Side-chain swaps in an antibody against a TIGR02588 family protein

The starting design is an antibody Fv modelled against the strands of a TIGR02588 family protein.

Target sequence: MTISKDGKQTESADPHWIEWVTGTISTLLVAAMFGWIAYDIYRYSPEEARFEIAVTGVEGQTGQYRVKFAIHNLSMTTAAQVNVRGDLEQNGASPENADVTFDYVASESKDNGTLFFRSDPRNGTLTLTVAGYTEP

Starting design: VH: EVQLQQSGVELVRAGSSVKMSCKASGYTFTKYYMNWVKQRPGQGLEWIGYNYPLQDRTAYNEKFKGKTTLTVDKSSSTAYMQLRSLTSEDSAVYFCARGKDTYSPYILAYWGQGTTLTVSS VL: DIQMTQIPSSLSASLGDRVSISCRASQDIEDNLNWYQQKPDGTIKLLIYFASDLQSGVPSRFSGSGSGTDYSLTISNLEQEDIATYFCQQYDNYPATFGGGTKLEIK

The two are predicted to dock like this:
């Protein structure tokens, strides 16, 4: 065991407290860097696309009904190849589905579309959903 | 017959929370959108958000997104709205309202009687 | 958000009159507009949807018209039970928004 006062080893002992301070500061800087990276990763995490779909009109006659709708992209990211699917179920009739694909729905924007059904959607249970999309 | 029965008058302290209910009857509860609307005295109506129980979807007006939580209990056909961190700005009448069709969230064809909330300081 | 402006904010008319209430949107809403009636007791009901379609059970003296940004609700042959506040509401764009209301009184 070397007892150091203030010789060259004592100068090294003075560097001992400096080394301890340097080690602490370096640890804090590394911790801050990891904290910054973690914050940056958290902040950068892409928002999952979120959509709001609303039917705006139903029109037509027996055998051909048009369901007009609006789709809103509520997210900060543009979505591509957005597939909107409508499922129509009725008692006593075969289930129907229809879909349409939008090339792009820009962030925080609206697009309009139309789905076609043989049965009157007002007499059944029609549901609209985003069946799929991609990020450009 | 579609009926929406809302819970009774609420008088609560600022800073607290309140949870109000809207019990639905006369239709298949899960197939329709259930909306909530705020009305302050002398200020029109504001859309708060909706639940769509069939697809377990909830949508909020961004203005209310930190303030409200909208839930449903499918087994009792009841919708709930919780308001937190109450201030005098939250004093209002709150309505539940059901969409006209299974695909019409915003055409509010059936309305509850309203729940009056008064927030005291 | 789409701003909905109703004119007038209040209105007085006589029984049997024809009155119109104006609703203007800050952008084209493609006829995605509803009209609501709020009675003095606070109860609300839907009158008109899709700008001009009459809700079941609503008297035919109520009618809606307009397109683009400008819409109106017309009550022909005003009756005592029509004392109410009337609201327009757009649902063309998220979030759905309401007009400020028009209070109708009968002299």
């Amino acid at each position: 065991m070397t007892i150091s006062k203030d010789g060259k080893q004592t100068e090294s002992a003075d560097p001992h407290w400096i080394e301890w301070v340097t080690g602490t500061i370096s640890t804090l800087l590394v911790a801050a860097m990891f904290g910054w990276i973690a914050y940056d990763i958290y902040r950068y995490s892409p928002e999952e696309a979120r959509f709001e779909i609303a039917v705006t009109g139903v029109e037509g006659q027996t055998g051909q009904y048009r369901v007009k709708f609006a789709i809103h992209n509520l997210s900060m990211t543009t979505a591509a190849q957005v597939n909107v699917r409508g499922d129509l179920e009725q008692n006593g009739a075969s289930p129907e589905n229809a879909d349409v694909t939008f090339d792009y729905v820009a962030s925080e924007s609206k697009d309009n579309g139309t789905l076609f059904f043989r049965s009157d959607p007002r007499n059944g249970t029609l549901t609209l959903t985003v069946a799929g999309y991609t990020e450009p | 017959e579609v009926q929406l029965q809302q819970s009774g008058v609420e008088l609560v302290r600022a800073g607290s929370s309140v949870k109000m209910s809207c019990k639905a009857s006369g239709y298949t509860f899960t197939k329709y959108y259930m909306n909530w609307v705020k009305q302050r005295p002398g200020q029109g109506l504001e859309w708060i958000g909706y639940n769509y129980p069939l697809q377990d979807r909830t949508a909020y007006n961004e203005k209310f997104k930190g303030k409200t939580t909208l839930t449903v209990d499918k087994s009792s056909s009841t919708a709930y709205m919780q308001l937190r961190s109450l201030t005098s700005e939250d004093s209002a009448v709150y309505f539940c309202a059901r969409g006209k069709d299974t695909y019409s969230p915003y055409i509010l064809a059936y309305w509850g009687q309203g729940t009056t909330l008064t927030v005291s300081s | 958000d789409i701003q909905m402006t109703q004119i007038p904010s209040s209105l007085s008319a006589s029984l049997g009159d024809r009155v119109s209430i104006s609703c203007r949107a800050s952008q084209d809403i493609e006829d995605n507009l509803n009209w609501y009636q709020q009675k003095p007791d606070g109860t609300i009901k839907l009158l008109i949807y899709f700008a001009s379609d009459l809700q079941s059970g609503v008297p035919s003296r109520f009618s809606g018209s307009g397109s683009g940004t400008d819409y109106s609700l017309t009550i022909s042959n005003l009756e005592q039970e029509d004392i109410a506040t009337y609201f327009c509401q757009q649902y063309d764009n998220y979030p759905a928004t309401f007009g400020g209301g028009t209070k109708l009184e009968i002299k």

Binder residues carry H: or L: for the heavy or light chain and are numbered sequentially along each; target residues have no prefix. All structures and outcomes here are predictions, with no experimental measurements behind them.

H:Tyr50 and H:Tyr106 hydrogen-bond to Glu52, H:Pro105 rests on Ala54, and H:Tyr103 lies against Val55, Val58 and Leu126. L:Asp92 forms a salt bridge with Lys110, while L:Asn93 and L:Tyr94 meet His72. Each variant is compared with the reference, the best design so far.

With H:p.Leu54Gln + L:p.Tyr94Phe, the binder is predicted to bind about equally well. Either residue at H:54 only grazes Thr127. L:Phe94 keeps the tyrosine's contacts with His72 and Leu74 and adds Glu52, suggesting that the hydroxyl is dispensable. Neither swap is kept.

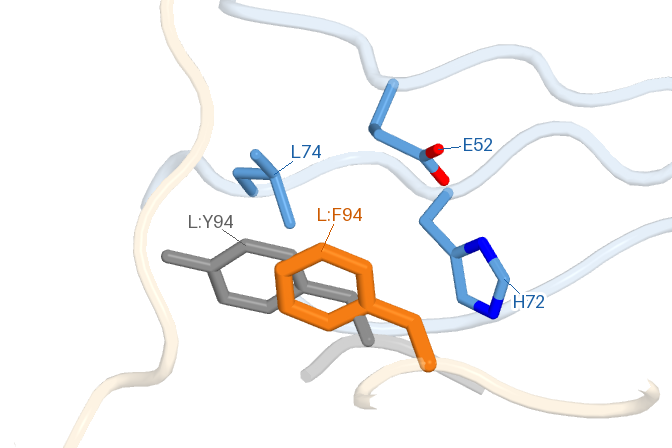
L:p.Tyr94Phe beside Glu52, His72 and Leu74, with the old side chain gray, the new orange and target residues blue. Dashes in these pictures mark polar contacts in a single prediction; the text follows the consensus of the predictions, so the two can differ.

The modelled interaction of H:p.Leu54His + H:p.Ala59Lys loses strength against the reference. H:54 still just brushes Thr127, while H:Lys59 presses on Glu52, which alanine hardly reached. H:Tyr106 stops packing there and L:Tyr94 loses its backbone hydrogen bond to His72, so the lysine may crowd its neighbors.

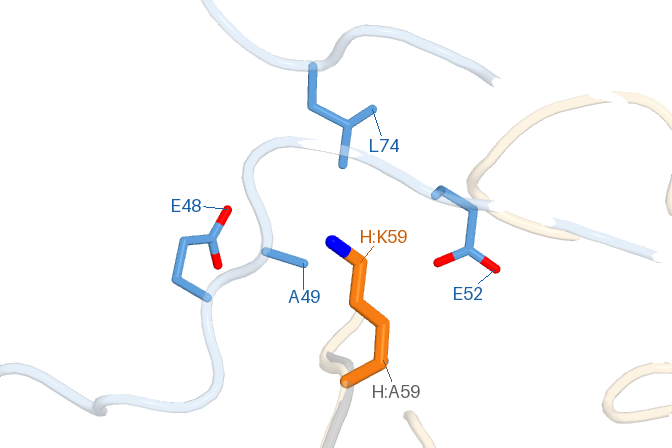
H:p.Ala59Lys with Glu48, Ala49, Glu52 and Leu74.

In simulations, L:p.Asn32Tyr + L:p.Asp92Gly is predicted to bind far less favorably than the reference. No reliable pose emerges. L:Asn32 originally sits against Thr56, and glycine cannot reproduce the salt bridge to Lys110, so either swap could be responsible.

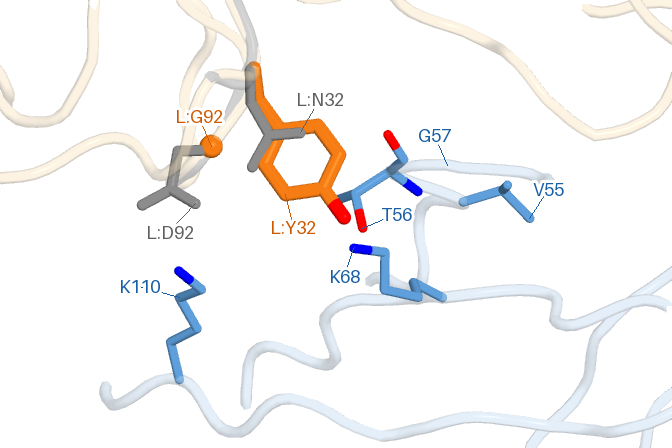
L:p.Asn32Tyr + L:p.Asp92Gly with Thr56, Lys68 and Lys110.

Carrying L:p.Asn32Phe + L:p.Tyr94Glu, the binder forms a weaker predicted interaction. It also docks differently: L:32 trades Thr56 for Glu59, Arg66 and Lys68, while L:94 leaves His72 and Leu74 for Ala70, Asn112 and a salt bridge with Lys110. These new contacts apparently do not compensate for the old arrangement.

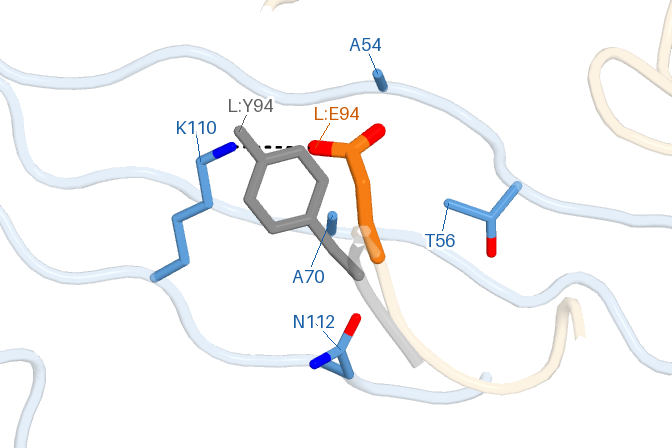
L:p.Tyr94Glu with Ala70, Lys110 and Asn112.

Set against the reference, H:p.Tyr103Leu + L:p.Tyr94Lys is judged far worse in predicted binding. The binder cannot be placed confidently. Both swaps remove rings from largely nonpolar patches, around Val55 and Leu74 respectively, and a charged lysine probably suits the latter poorly.

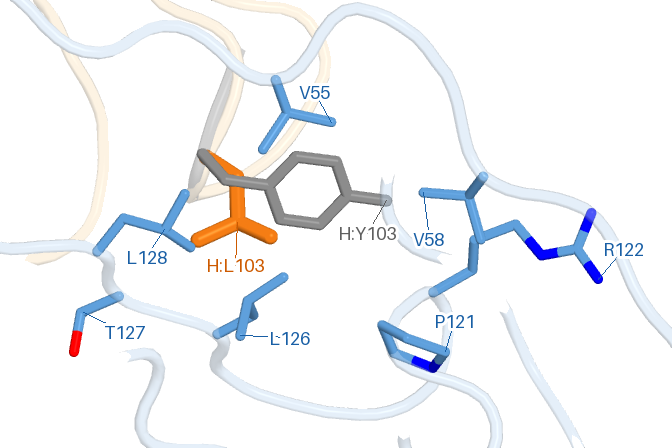
H:p.Tyr103Leu with Val55, Val58 and Leu126.

If H:p.Ala59Gly + L:p.Asp92Asn is made, binding is expected to be far worse. The pose becomes uncertain. H:Ala59 scarcely meets Glu52, but glycine may loosen its backbone; asparagine keeps aspartate's shape without the charge that attracts Lys110.

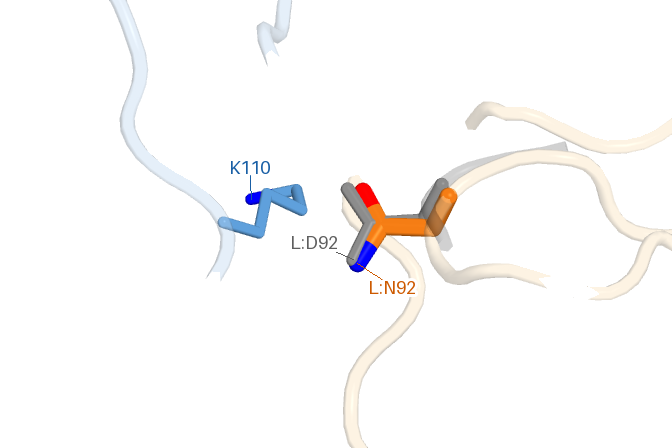
L:p.Asp92Asn with Lys110.

The computed interaction of H:p.Tyr50Gln + H:p.Tyr103Trp loses much of the reference's strength. With no dependable pose, the causes are conjecture: glutamine may not reach Glu52 as tyrosine does, and tryptophan may be too bulky beside Val55 and Leu126.

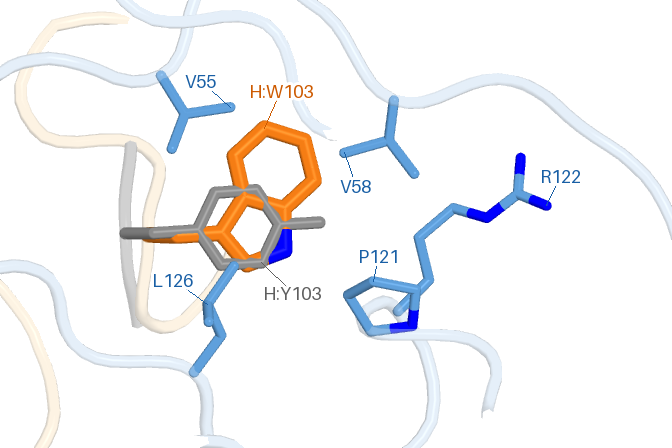
H:p.Tyr103Trp with Val55, Val58 and Leu126.

In simulations, H:p.Leu54Gly + H:p.Tyr106His is predicted to bind more favorably than the reference. H:Gly54 gives up a marginal touch on Thr127. The smaller H:His106 ring retains packing and a hydrogen bond with Glu52 but leaves Ala54. H:Pro105 now reaches Glu52, while other contacts, including that of H:Tyr103 with Val58, disappear. The contacts do not clearly explain the gain, and neither swap can be credited alone. Both enter the reference.

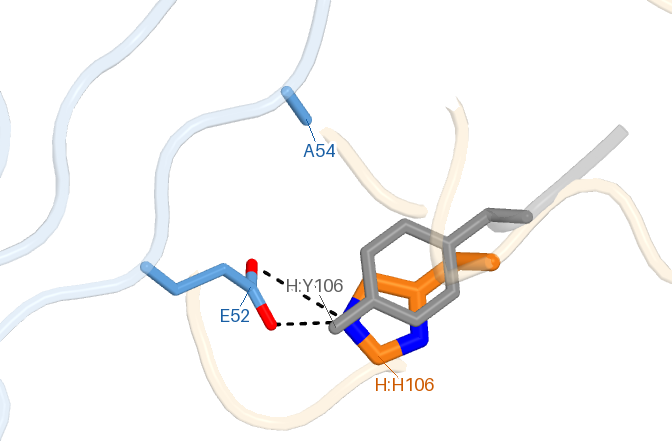
H:p.Tyr106His with Glu52 and Ala54.

Carrying H:p.His106Arg + L:p.Asn93Thr, the binder forms a far weaker predicted interaction than the new reference. It finds no convincing placement. Arginine could pair with Glu52 but may be too long to replace histidine there, while threonine alters a light contact with His72 and Lys110.

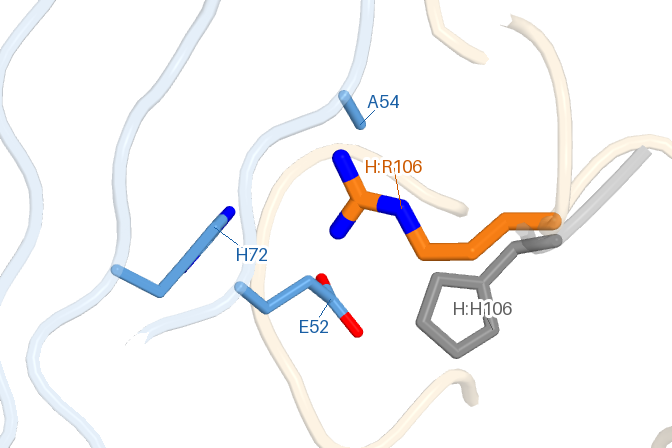
H:p.His106Arg with Glu52, Ala54 and His72.

Compared with the reference, H:p.Thr58Asn + H:p.Thr102Ala is judged far worse in computed binding. Its pose is unresolved. In the reference, H:Thr58 bonds backbone to backbone with Ala49, and H:Thr102 touches Thr125 and hydrogen-bonds to the Leu126 backbone. Alanine's lack of a hydroxyl is one plausible cost.

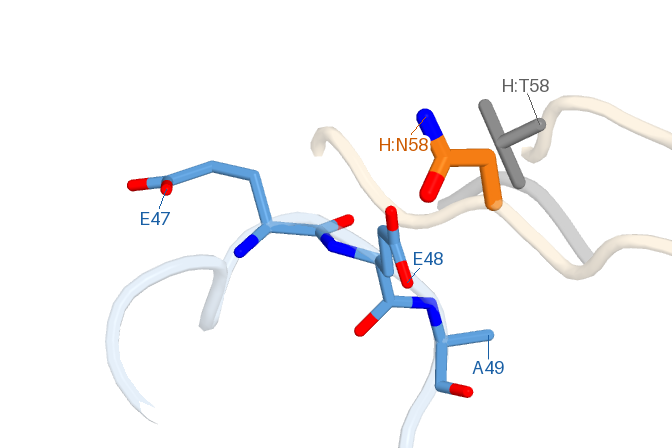
H:p.Thr58Asn with Glu47, Glu48 and Ala49.

With L:p.Asn93Thr alone, the binder is predicted to bind far worse. Asparagine skims His72 and Lys110, threonine only Lys110. The pose shifts, separating H:Pro105 from Glu52 and L:Phe50 from Thr56, and breaking a backbone hydrogen bond between L:Asp92 and His72. Threonine's branching may distort the loop, and this swap could account for the earlier loss alongside H:Arg106.

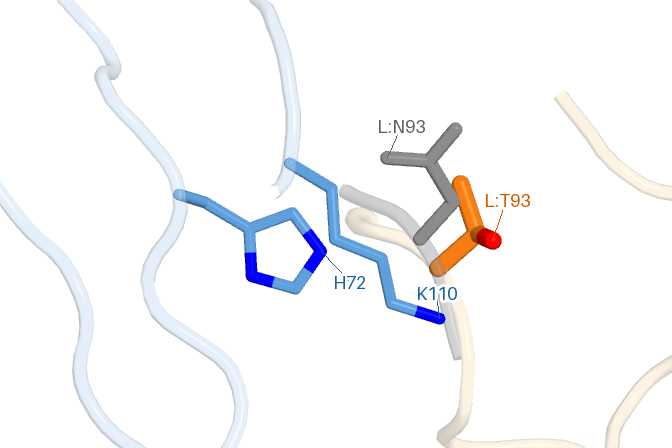
L:p.Asn93Thr with His72 and Lys110.

The modelled interaction of H:p.Pro105Ala weakens sharply against the reference. Proline lies against Glu52 and Ala54, whereas alanine yields no trustworthy pose. The ring probably both fills space and stiffens the third heavy-chain loop.

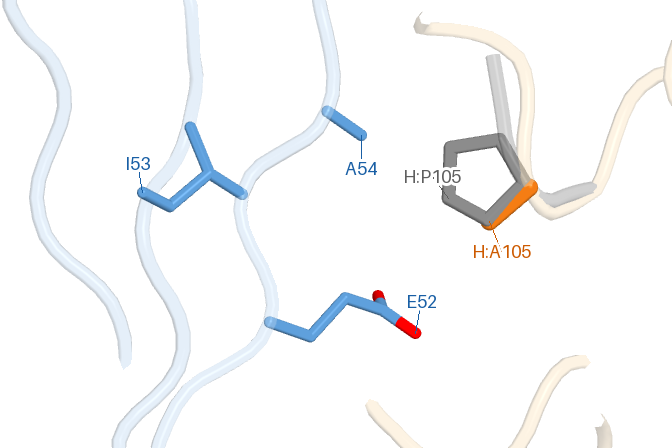
H:p.Pro105Ala with Glu52, Ile53 and Ala54.

In simulations, L:p.Glu30Tyr is predicted to bind far less favorably. No clear docking results, which the glutamate's faint contacts with Lys110 and Asn112 hardly explain. Losing negative charge near the lysine, or adding bulk, may matter.

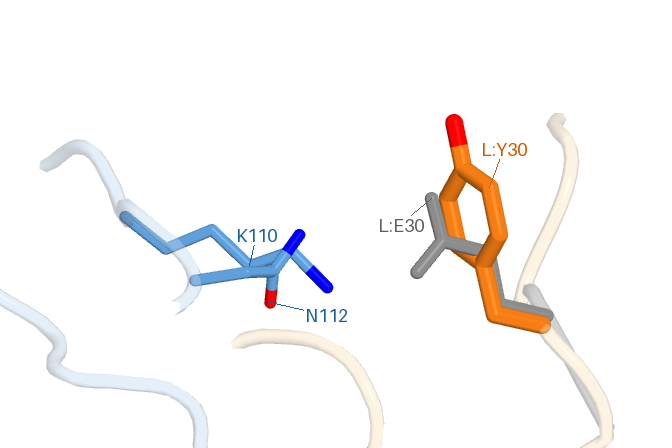
L:p.Glu30Tyr with Lys110 and Asn112.

Carrying H:p.Arg57Ser + L:p.Asp92Gln, the binder forms a much weaker predicted interaction. Its placement is doubtful. Serine is probably too short to cover Ala49 as arginine does, and neutral glutamine cannot keep the salt bridge to Lys110.

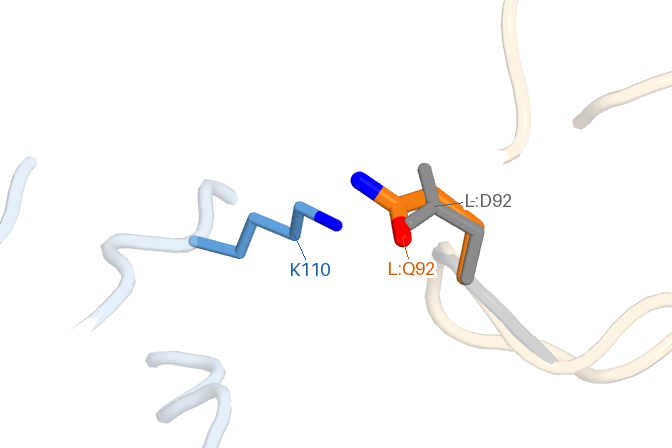
L:p.Asp92Gln with Lys110.

Weighed against the reference, H:p.Arg57Phe is judged far worse in modelled binding. Arginine rests on Ala49, but phenylalanine gives no settled pose. With Glu47 and Glu48 adjacent, this target loop seems to prefer a flexible, positive side chain.

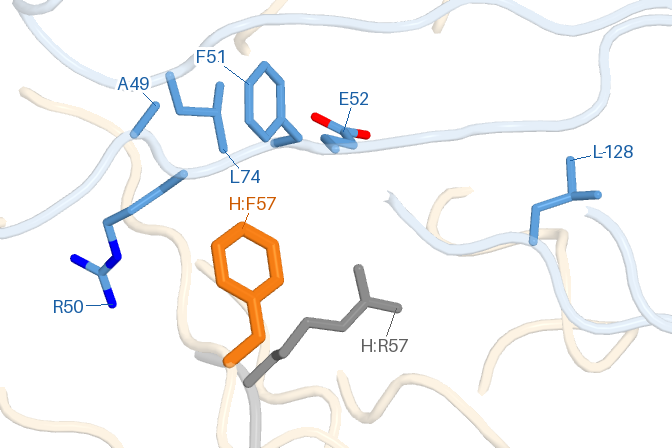
H:p.Arg57Phe with Ala49, Arg50 and Phe51.

If H:p.Tyr52Val is made, the binder is expected to bind better. Tyrosine grazes Thr127 and valine merely brushes Ala49, but nearby residues gain contacts. H:Arg57 now lies against Glu47 and hydrogen-bonds to the Glu48 backbone, and H:Thr58 pairs its backbone with that of Glu47. The smaller side chain may let the target loop settle closer. The swap joins the reference.

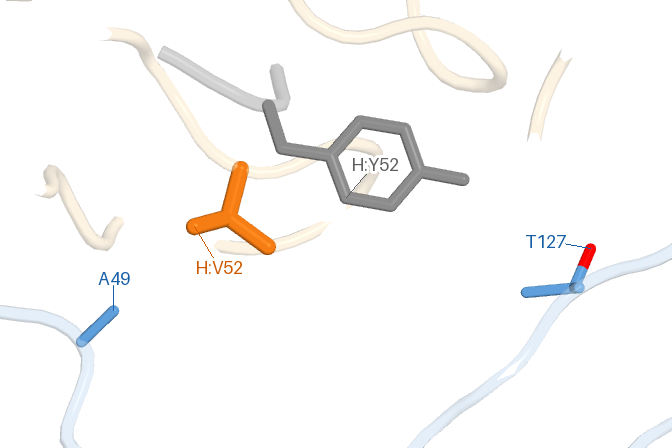
H:p.Tyr52Val with Ala49 and Thr127.

The computed interaction of H:p.Tyr103Arg + L:p.Asp92Asn loses a great deal of strength against this reference. No credible pose remains. H:Tyr103 shares a backbone hydrogen bond with Val55 and nestles against it and Leu126. Arginine brings charge to that nonpolar patch while asparagine removes charge opposite Lys110, and both may hurt.

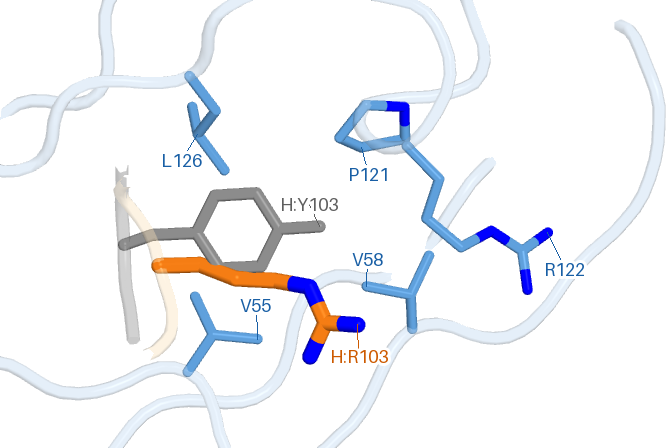
H:p.Tyr103Arg with Val55, Val58 and Leu126.

The best design overall carries H:p.Tyr52Val + H:p.Leu54Gly + H:p.Tyr106His. It is predicted to bind far better than the start, with moderate confidence in its modelled interface.

Final design: VH: EVQLQQSGVELVRAGSSVKMSCKASGYTFTKYYMNWVKQRPGQGLEWIGYNVPGQDRTAYNEKFKGKTTLTVDKSSSTAYMQLRSLTSEDSAVYFCARGKDTYSPHILAYWGQGTTLTVSS VL: DIQMTQIPSSLSASLGDRVSISCRASQDIEDNLNWYQQKPDGTIKLLIYFASDLQSGVPSRFSGSGSGTDYSLTISNLEQEDIATYFCQQYDNYPATFGGGTKLEIK

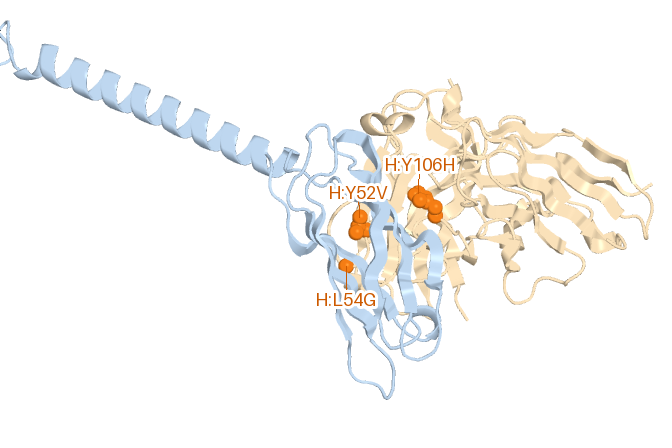
The whole final complex, with the target pale blue, the binder pale orange and side chains that differ from the start as orange spheres.

Against this target, the predictions favor hydrogen-bonding rings, H:Tyr50 and H:His106, facing Glu52, with a rigid H:Pro105 alongside. They favor H:Thr102 and H:Tyr103 by Leu126, an aromatic ring at L:94 by His72 and Leu74, and an acidic L:Asp92 opposite Lys110. Apart from the proline, these preferences are inferred from paired swaps.

The target's acidic loop is best met by H:Arg57, the H:Thr58 backbone and H:Lys65, which forms a salt bridge with Glu48 in the final model. Small residues are favored nearby: valine at H:52 and possibly glycine at H:54. The predictions argue against alanine at H:105, phenylalanine at H:57, neutralizing L:92, and putting charge at H:103 or L:94. They also favor keeping L:Glu30 and L:Asn93, where single swaps are very costly even though the contacts they replace look slight.